# A nanobody against a response regulator receiver protein

A tyrosine on a β-strand, with acidic side chains on either flank, marked the site studied here on a response regulator receiver protein from Sediminispirochaeta. Mutations were made in a nanobody directed at this site, and each design was compared with the current lead, the best design up to that point. All structures and effects on binding were computed, so they are plausible estimates rather than measurements.

Target sequence: MLKVFFVDDDTSILNSFRRLLQYYRKQFDFSFFNNGNDAVASDIVPDVLITDAMMPGLSGMDLISLLKERIPGLITIILSGEVGASFPDELGIDYFLEKPCDVEDIIDILEKYEA

Starting nanobody: QVQLQESGGGLVQAGGSLRLSCAASERSISNFSMGWFRQGPGKEREFAAAIRAIKDSTYYADSVKGRFTISRDNDKNTVYLQMNSLKPDDTAVYYCAAIRNVSVSSLYSPSSYAYWGQGTQVTVSS

Predicted starting complex, target first:
């Protein structure tokens, strides 16, 4: 079962995704964090990171850099409010989704990596 | 950085077929959605076809639906546009483009795409 981190400092967004993704908890193991530091500190080793781009403290980009350093195979997904996202290629971000995004877009990505 | 290079354009009679190729380099395109856009004489660049990074779902402009087929071969890092039943109105420069944003709505807009090829001319004579 893929272990998936979902990180967003906006509690409303986080709670909405927690509710919408509950139907997929038999298929994927979701952990939800409202900040990057708690995600970095977790004892869980994720297969996939889904993170907001802009967060106080550790940004989405900082979080990706830190977690990819210790988890080289981590699949990374940025959720962004910015249309036509143009993040640097060297960060190794695998997917971008614009906010608001459909849960099905997330699930479609995750299913690509199920063994 | 993704570098894109189109090929396969040329002159063809109406009713004929051409296959365009878009070879990508510097990076794998397996996580990118890919699009074909075209610009006819005196017109704005318009959407023709796209293939999504997720599940390889395909999308077409109404003007080409049923005649054009987009596909990809990730092993060759290449995207194709098979163009059948060509019409004079299909005469255009065809551009390949790549986008990392996998939202469906972003596929249709040229402004959403970060990487572009140089274009290949397709001319359909009557």
């Amino acid at each position: 079962m893929l272990k998936v981190f979902f990180v967003d400092d906006d509690t409303s967004i986080l709670n909405s995704f927690r509710r919408l993704l509950q139907y997929y908890r038999k298929q994927f193991d979701f952990s939800f964090f409202n900040n990057g530091n708690d995600a970095v500190a977790s004892d869980i080793v994720p297969d996939v990171l889904i993170t907001d781009a802009m967060m106080p403290g550790l940004s989405g980009m900082d979080l990706i850099s830190l977690l990819k350093e210790r988890i080289p195979g981590l699949i990374t997904i940025i959720l962004s409010g910015e249309v036509g996202a143009s993040f640097p290629d060297e960060l190794g971000i695998d997917y971008f989704l614009e906010k608001p995004c459909d849960v099905e877009d997330i699930i479609d990505i995750l299913e690509k990596y199920e063994a | 950085q993704v570098q894109l290079q189109e090929s396969g354009g040329g002159l063809v009679q109406a009713g004929g077929s051409l296959r365009l190729s878009c070879a990508a380099s510097e990076r794998s395109i397996s996580n990118f959605s890919m699009g074909w856009f075209r610009q006819g004489p005196g017109k704005e660049r318009e959407f023709a076809a796209a293939i999504r990074a997720i599940k390889d779902s395909t999308y077409y402009a109404d003007s080409v639906k049923g005649r054009f087929t987009i596909s990809r071969d990730n092993d060759k890092n290449t995207v194709y546009l098979q163009m059948n039943s060509l019409k004079p109105d299909d005469t255009a420069v065809y551009y390949c483009a790549a986008i990392r944003n996998v939202s469906v709505s972003s596929l249709y807009s040229p402004s959403s795409y970060a990487y572009w090829g140089q274009g290949t001319q397709v001319t359909v004579s009557s």

Numbering is sequential along each chain and follows no antibody scheme. Mutations always refer to the nanobody, whose binding loops are CDR1, CDR2 and CDR3.

## 1. Ile54Tyr

Ile54 in CDR2 rested against the target's helix residues Asp108 and Ile109. With tyrosine in its place, the design underperformed in silico, and the starting nanobody remained the lead. The new side chain could not be placed reliably, so a poor fit of the larger ring was only a possible explanation.

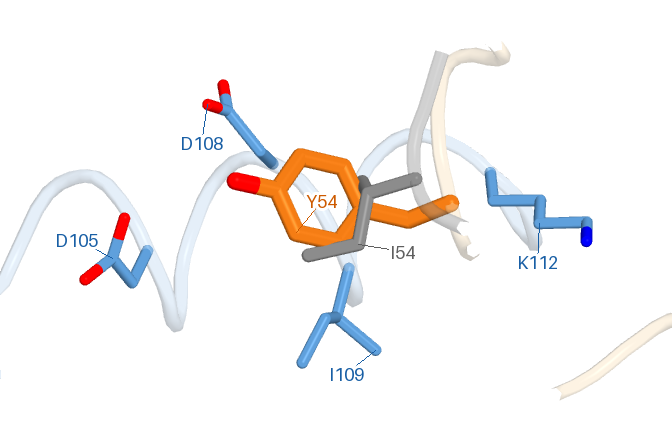
Ile54Tyr near target Asp105, Asp108, Ile109 and Lys112, with the old side chain gray, the new one orange and target residues blue. In every panel, a dashed line is a polar contact in that particular model; the discussion ignores those that don't recur across predictions.

## 2. Ile54Val and Ser109Arg

The same isoleucine was shortened to valine, while Ser109 in CDR3, which had no lasting target contact, became arginine. The modelled interaction got stronger, and both mutations were carried forward.

Val54 kept the packing against target Asp108 and Ile109, and Arg109 formed a salt bridge with target Glu98. Nearby, the backbone of nanobody Ala53 gained a hydrogen bond to target Lys112. The new charge pair was a plausible source of the gain, but neither mutation was tested alone.

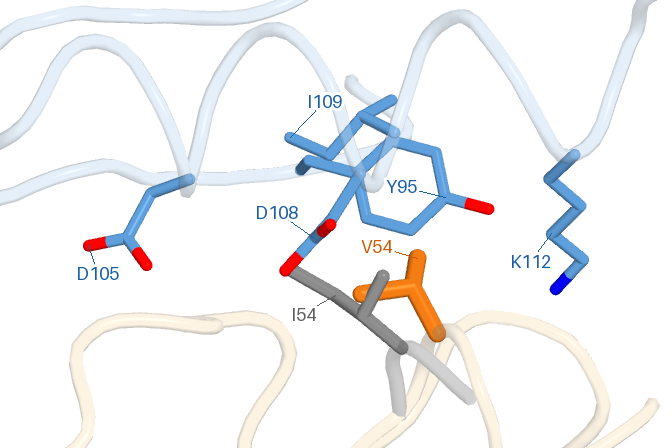
Ile54Val among target Tyr95, Asp105, Asp108, Ile109 and Lys112.

## 3. Ser112Ile

The nanobody's Ser112, in CDR3, only grazed target Val83 and Glu98. Isoleucine here was expected to hurt and was not kept. Although it packed against Val83, a backbone hydrogen bond between nanobody Arg100 and target Phe96 disappeared. The added hydrophobic contact may have pulled the loop away from the strand.

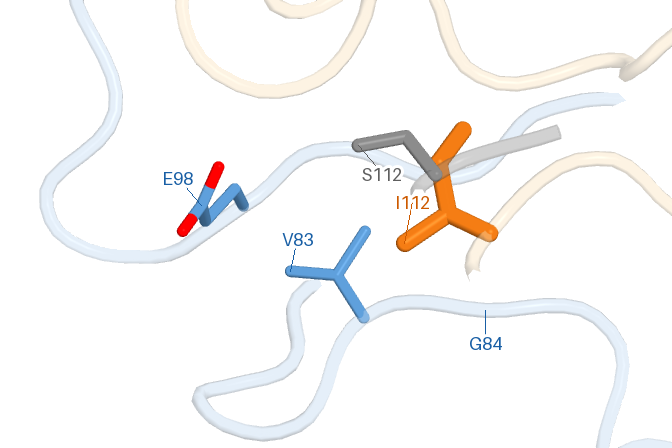
Ser112Ile beside target Val83, Gly84 and Glu98.

## 4. Ile99Thr

Ile99 in CDR3 made no consistent contact with the target. Its replacement by threonine was predicted to bind far more tightly, and this design became the current lead.

Thr99 had no steady target partner either. Nanobody Asn101 gained packing and a hydrogen bond with target Glu98, while nanobody Ser106 lost its bond to that residue. These shifts did not explain so large a gain, though the smaller, more polar side chain may have let CDR3 settle differently.

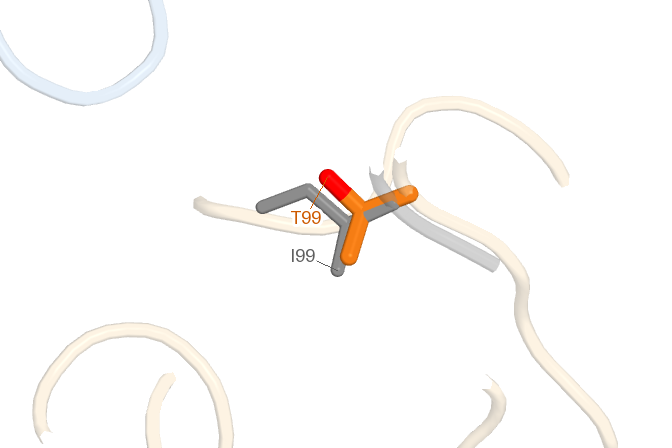
Ile99Thr, with no target residue close enough to be drawn.

## 5. Tyr115Val

Tyr115 in CDR3 formed a hydrogen bond with target Asp89. Exchanging it for valine left predicted binding about the same, and the current lead stood. Valine made no lasting contact, which suggested that the bond was dispensable, perhaps because nanobody Arg100 also engaged Asp89.

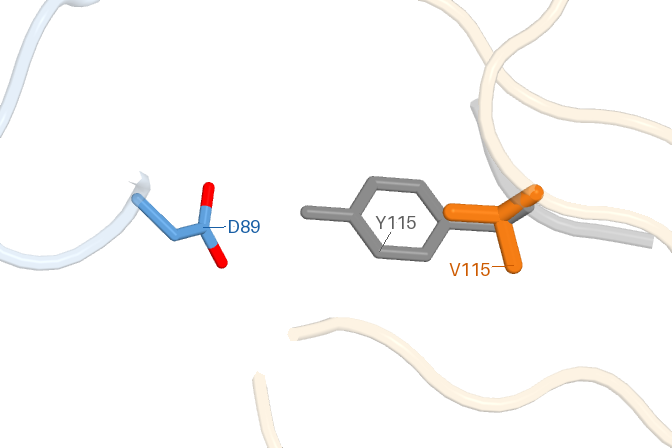
Tyr115Val near target Asp89.

## 6. Arg52Tyr and Val54Met

Two CDR2 residues changed together: Arg52, which formed salt bridges with target Asp105 and Asp108, and Val54, which lay against Asp108 and Ile109. The design was far inferior by the score and was set aside.

Tyr52 scarcely reached the aspartates, whereas Met54 extended its packing to target Tyr95 and Lys112. The wider contact probably could not repay the lost charge pairing, although methionine may have carried a cost of its own.

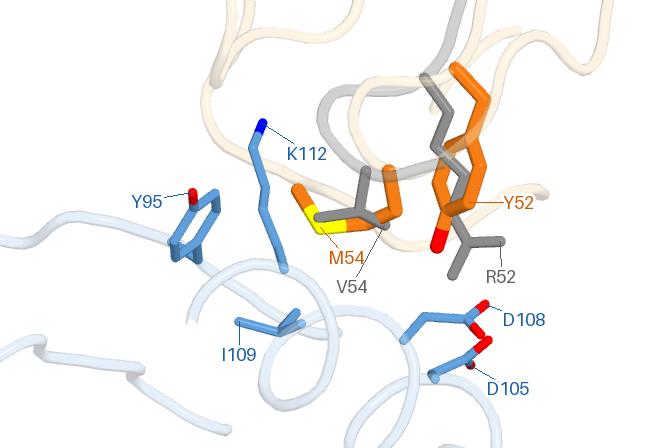
Arg52Tyr and Val54Met with target Tyr95, Asp105, Asp108, Ile109 and Lys112.

## 7. Asn31Asp

Asn31 in CDR1 leaned on target Tyr95 and hydrogen-bonded to the backbone of target Asp94. With aspartate, the modelled interaction got weaker, so asparagine stayed.

Asp31 kept the packing and added a hydrogen bond to Tyr95 and a salt bridge with target Lys112. However, the backbone bond vanished, as did the contact of nanobody Ala53 with Tyr95. An amide can donate a hydrogen bond where a carboxylate cannot, and that ability seemed to matter more than the new charge pair.

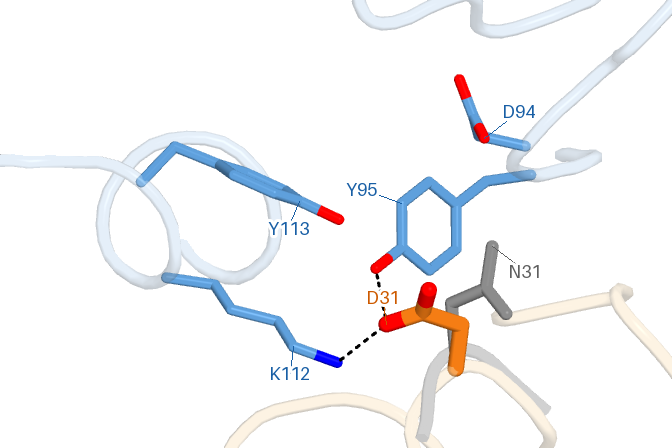
Asn31Asp beside target Asp94, Tyr95, Lys112 and Tyr113.

## 8. Val102Trp and Ser103Thr

In CDR3, Val102 nestled among target Tyr95, Leu97 and Ile109 and paired its backbone with Phe96, while Ser103 lay against target Glu98 and bonded to its backbone. The design carrying tryptophan and threonine was predicted to bind far more weakly, and neither mutation was retained.

Thr103 reproduced the serine's contacts, and Trp102 additionally reached target Asp105 and Asp108. In CDR2, however, Arg52 lost its salt bridge to Asp108, and Ala53 lost its hold on target Tyr95 and Lys112. Crowding by the indole was the likely cause, though the two mutations were not separated.

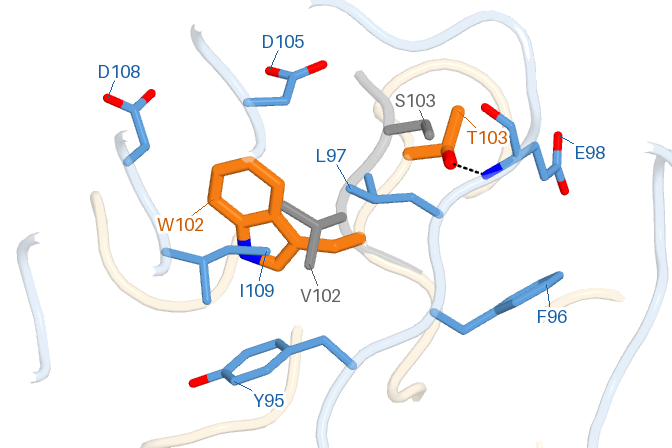
Val102Trp and Ser103Thr with target Tyr95 through Glu98, Asp105, Asp108 and Ile109.

## 9. Ser105Asn

The nanobody's Ser105, in CDR3, lightly brushed target Glu98. Asparagine performed about equally in silico and was not adopted. It found no steady partner, consistent with a position at the rim of the interface.

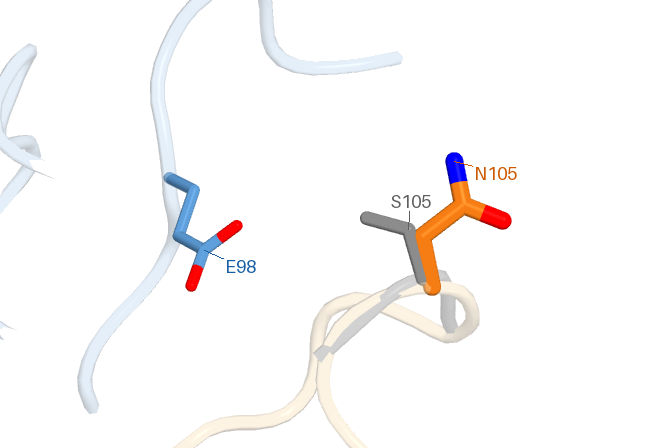
Ser105Asn near target Glu98.

## 10. Arg52Leu

Arg52, the partner of target Asp105 and Asp108, was now changed alone. Leucine was expected to hurt, and the current lead was kept. The new side chain had no stable target contact, and nanobody Lys55 switched its salt bridge from target Glu111 to Asp108. That shift apparently could not replace a long cation serving both aspartates.

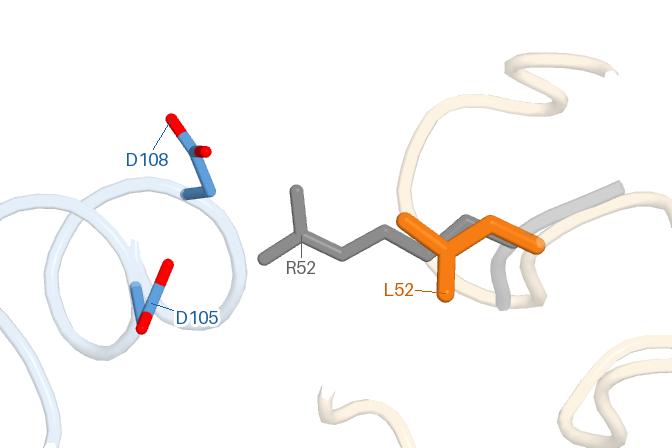
Arg52Leu opposite target Asp105 and Asp108.

## 11. Asn31Ile

Isoleucine replaced Asn31, which touched target Tyr95 and the backbone of Asp94. This design was inferior by the score and was dropped. Ile31 still packed against Tyr95, but the backbone bond and the packing of nanobody Ala53 on that ring were lost. Aspartate had caused the same losses, strengthening the case for an amide here.

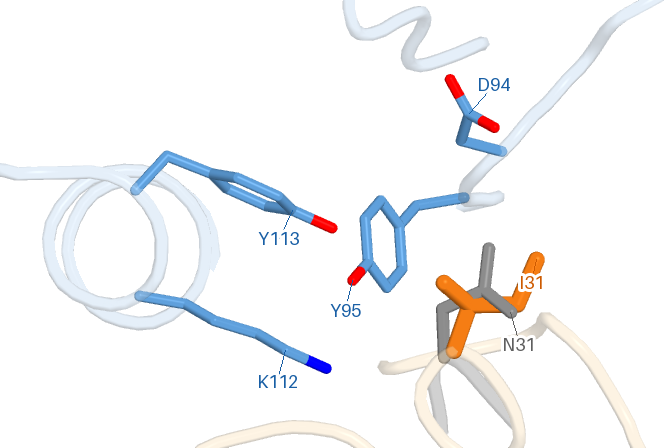
Asn31Ile beside target Asp94, Tyr95, Lys112 and Tyr113.

## 12. Arg52Val

Valine took the place of Arg52 opposite target Asp105 and Asp108. The modelled interaction got much weaker, and arginine was retained. Val52 made no lasting contact, and nanobody Ala53 lost its backbone bond to target Lys112. Beyond removing the charge, a short, β-branched residue may have disturbed CDR2 more than leucine did.

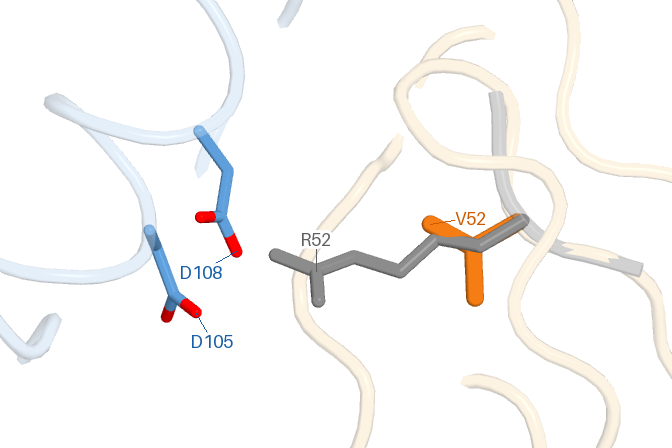
Arg52Val opposite target Asp105 and Asp108.

## 13. Asn101Tyr

Asn101 in CDR3 lay against target Phe96 and Glu98 and hydrogen-bonded to the latter. The tyrosine design outperformed the current lead in silico and replaced it.

Tyr101 gave up the bond to Glu98 but packed along target Phe96, Leu97 and Glu98, and it hydrogen-bonded to the backbone of target Ala85. Tyrosine probably suited this spot because its ring could cover the strand while its hydroxyl reached a neighbouring loop.

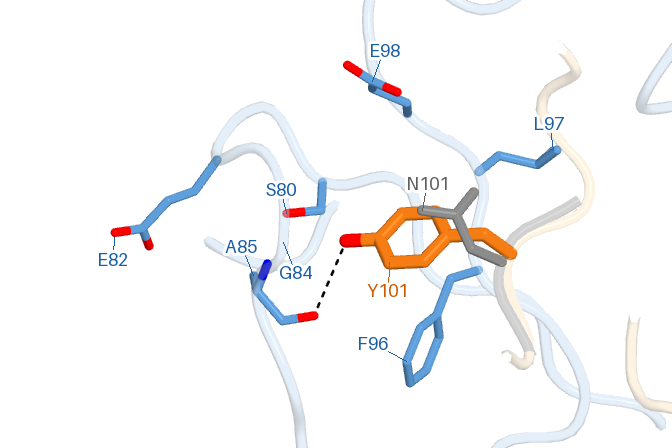
Asn101Tyr among target Ser80, Glu82, Gly84, Ala85, Phe96, Leu97 and Glu98.

## 14. Ser103Gly

Ser103, which touched target Glu98 and bonded to its backbone, was reduced to glycine. Predicted binding was essentially unchanged, and serine stayed. Gly103 only skimmed target Leu97 and Asp105, while nanobody Tyr101 gained contact with target Gly84. The serine's contribution was presumably small or readily offset.

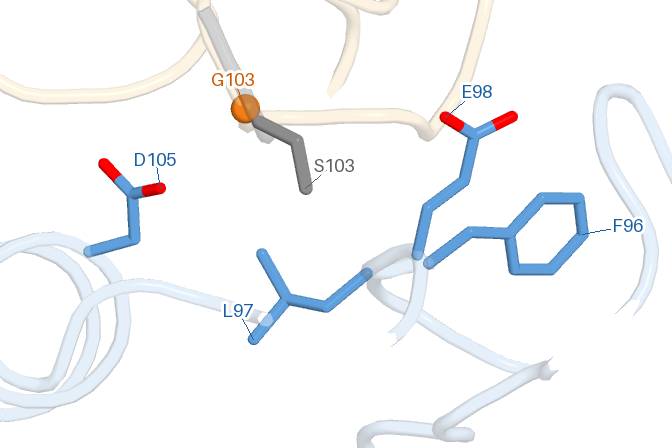
Ser103Gly near target Phe96, Leu97, Glu98 and Asp105.

## 15. Arg27Tyr and Arg100Met

Arg27 in CDR1 by now had only a glancing contact with target Asp89. Arg100 in CDR3 formed a salt bridge with that aspartate, bonded to the backbones of target Ile93 and Phe96, and packed against Asp94 and Phe96. Changing them to tyrosine and methionine gave a design predicted to bind more weakly, which was not kept.

Tyr27 remained marginal. Met100 preserved the Phe96 contacts but lost the others, and nanobody Tyr101 moved its hydrogen bond from target Ala85 to Glu82. Loss of the guanidinium group at position 100 was the likelier cause, although it was not isolated.

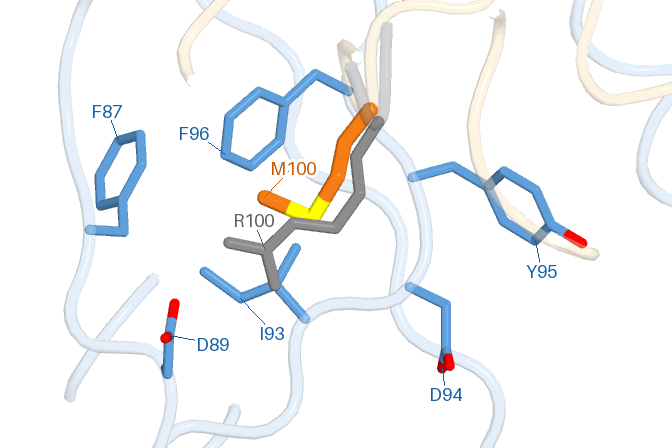
Arg100Met with target Phe87, Asp89 and Ile93 through Phe96.

## The resulting nanobody

Design 13 was the best overall. It carried Ile54Val, Ile99Thr, Asn101Tyr and Ser109Arg and was predicted to bind far more tightly than the starting nanobody, with a confidently modelled interface.

Final sequence: QVQLQESGGGLVQAGGSLRLSCAASERSISNFSMGWFRQGPGKEREFAAAIRAVKDSTYYADSVKGRFTISRDNDKNTVYLQMNSLKPDDTAVYYCAATRYVSVSSLYRPSSYAYWGQGTQVTVSS

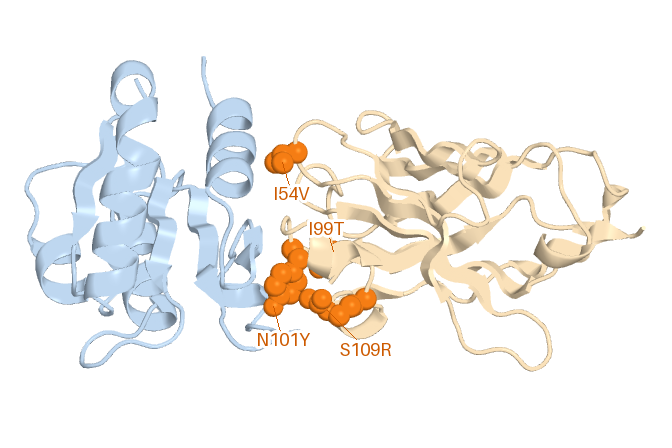
The whole final complex, with the target pale blue, the nanobody pale orange and side chains that differ from the start as orange spheres.

## What this target wanted from a binder

The predictions favored a CDR3 laid along the target strand from Tyr95 to Glu98, with the backbones of nanobody residues 100 and 102 bonded to Phe96. Within that loop they preferred tyrosine at 101, a compact valine at 102, and threonine over isoleucine at 99, away from direct contact.

Around this core, they favored positive charges facing the target's acids. The evidence was clearest for nanobody Arg52 against Asp105 and Asp108. Support for nanobody Arg100 against Asp89 and Arg109 against Glu98 came from paired mutations, as did support for the valines at 54 and 102. At nanobody position 31, asparagine was preferred, probably as a hydrogen bond donor, while positions 103, 105 and 115 tolerated the single mutations tried.

The predictions argued against neutral replacements for Arg52, bulky side chains at nanobody positions 54 and 102, and isoleucine at 112. Extra contact tended not to pay when it came at the expense of an established backbone hydrogen bond or the salt bridges to the target's helix.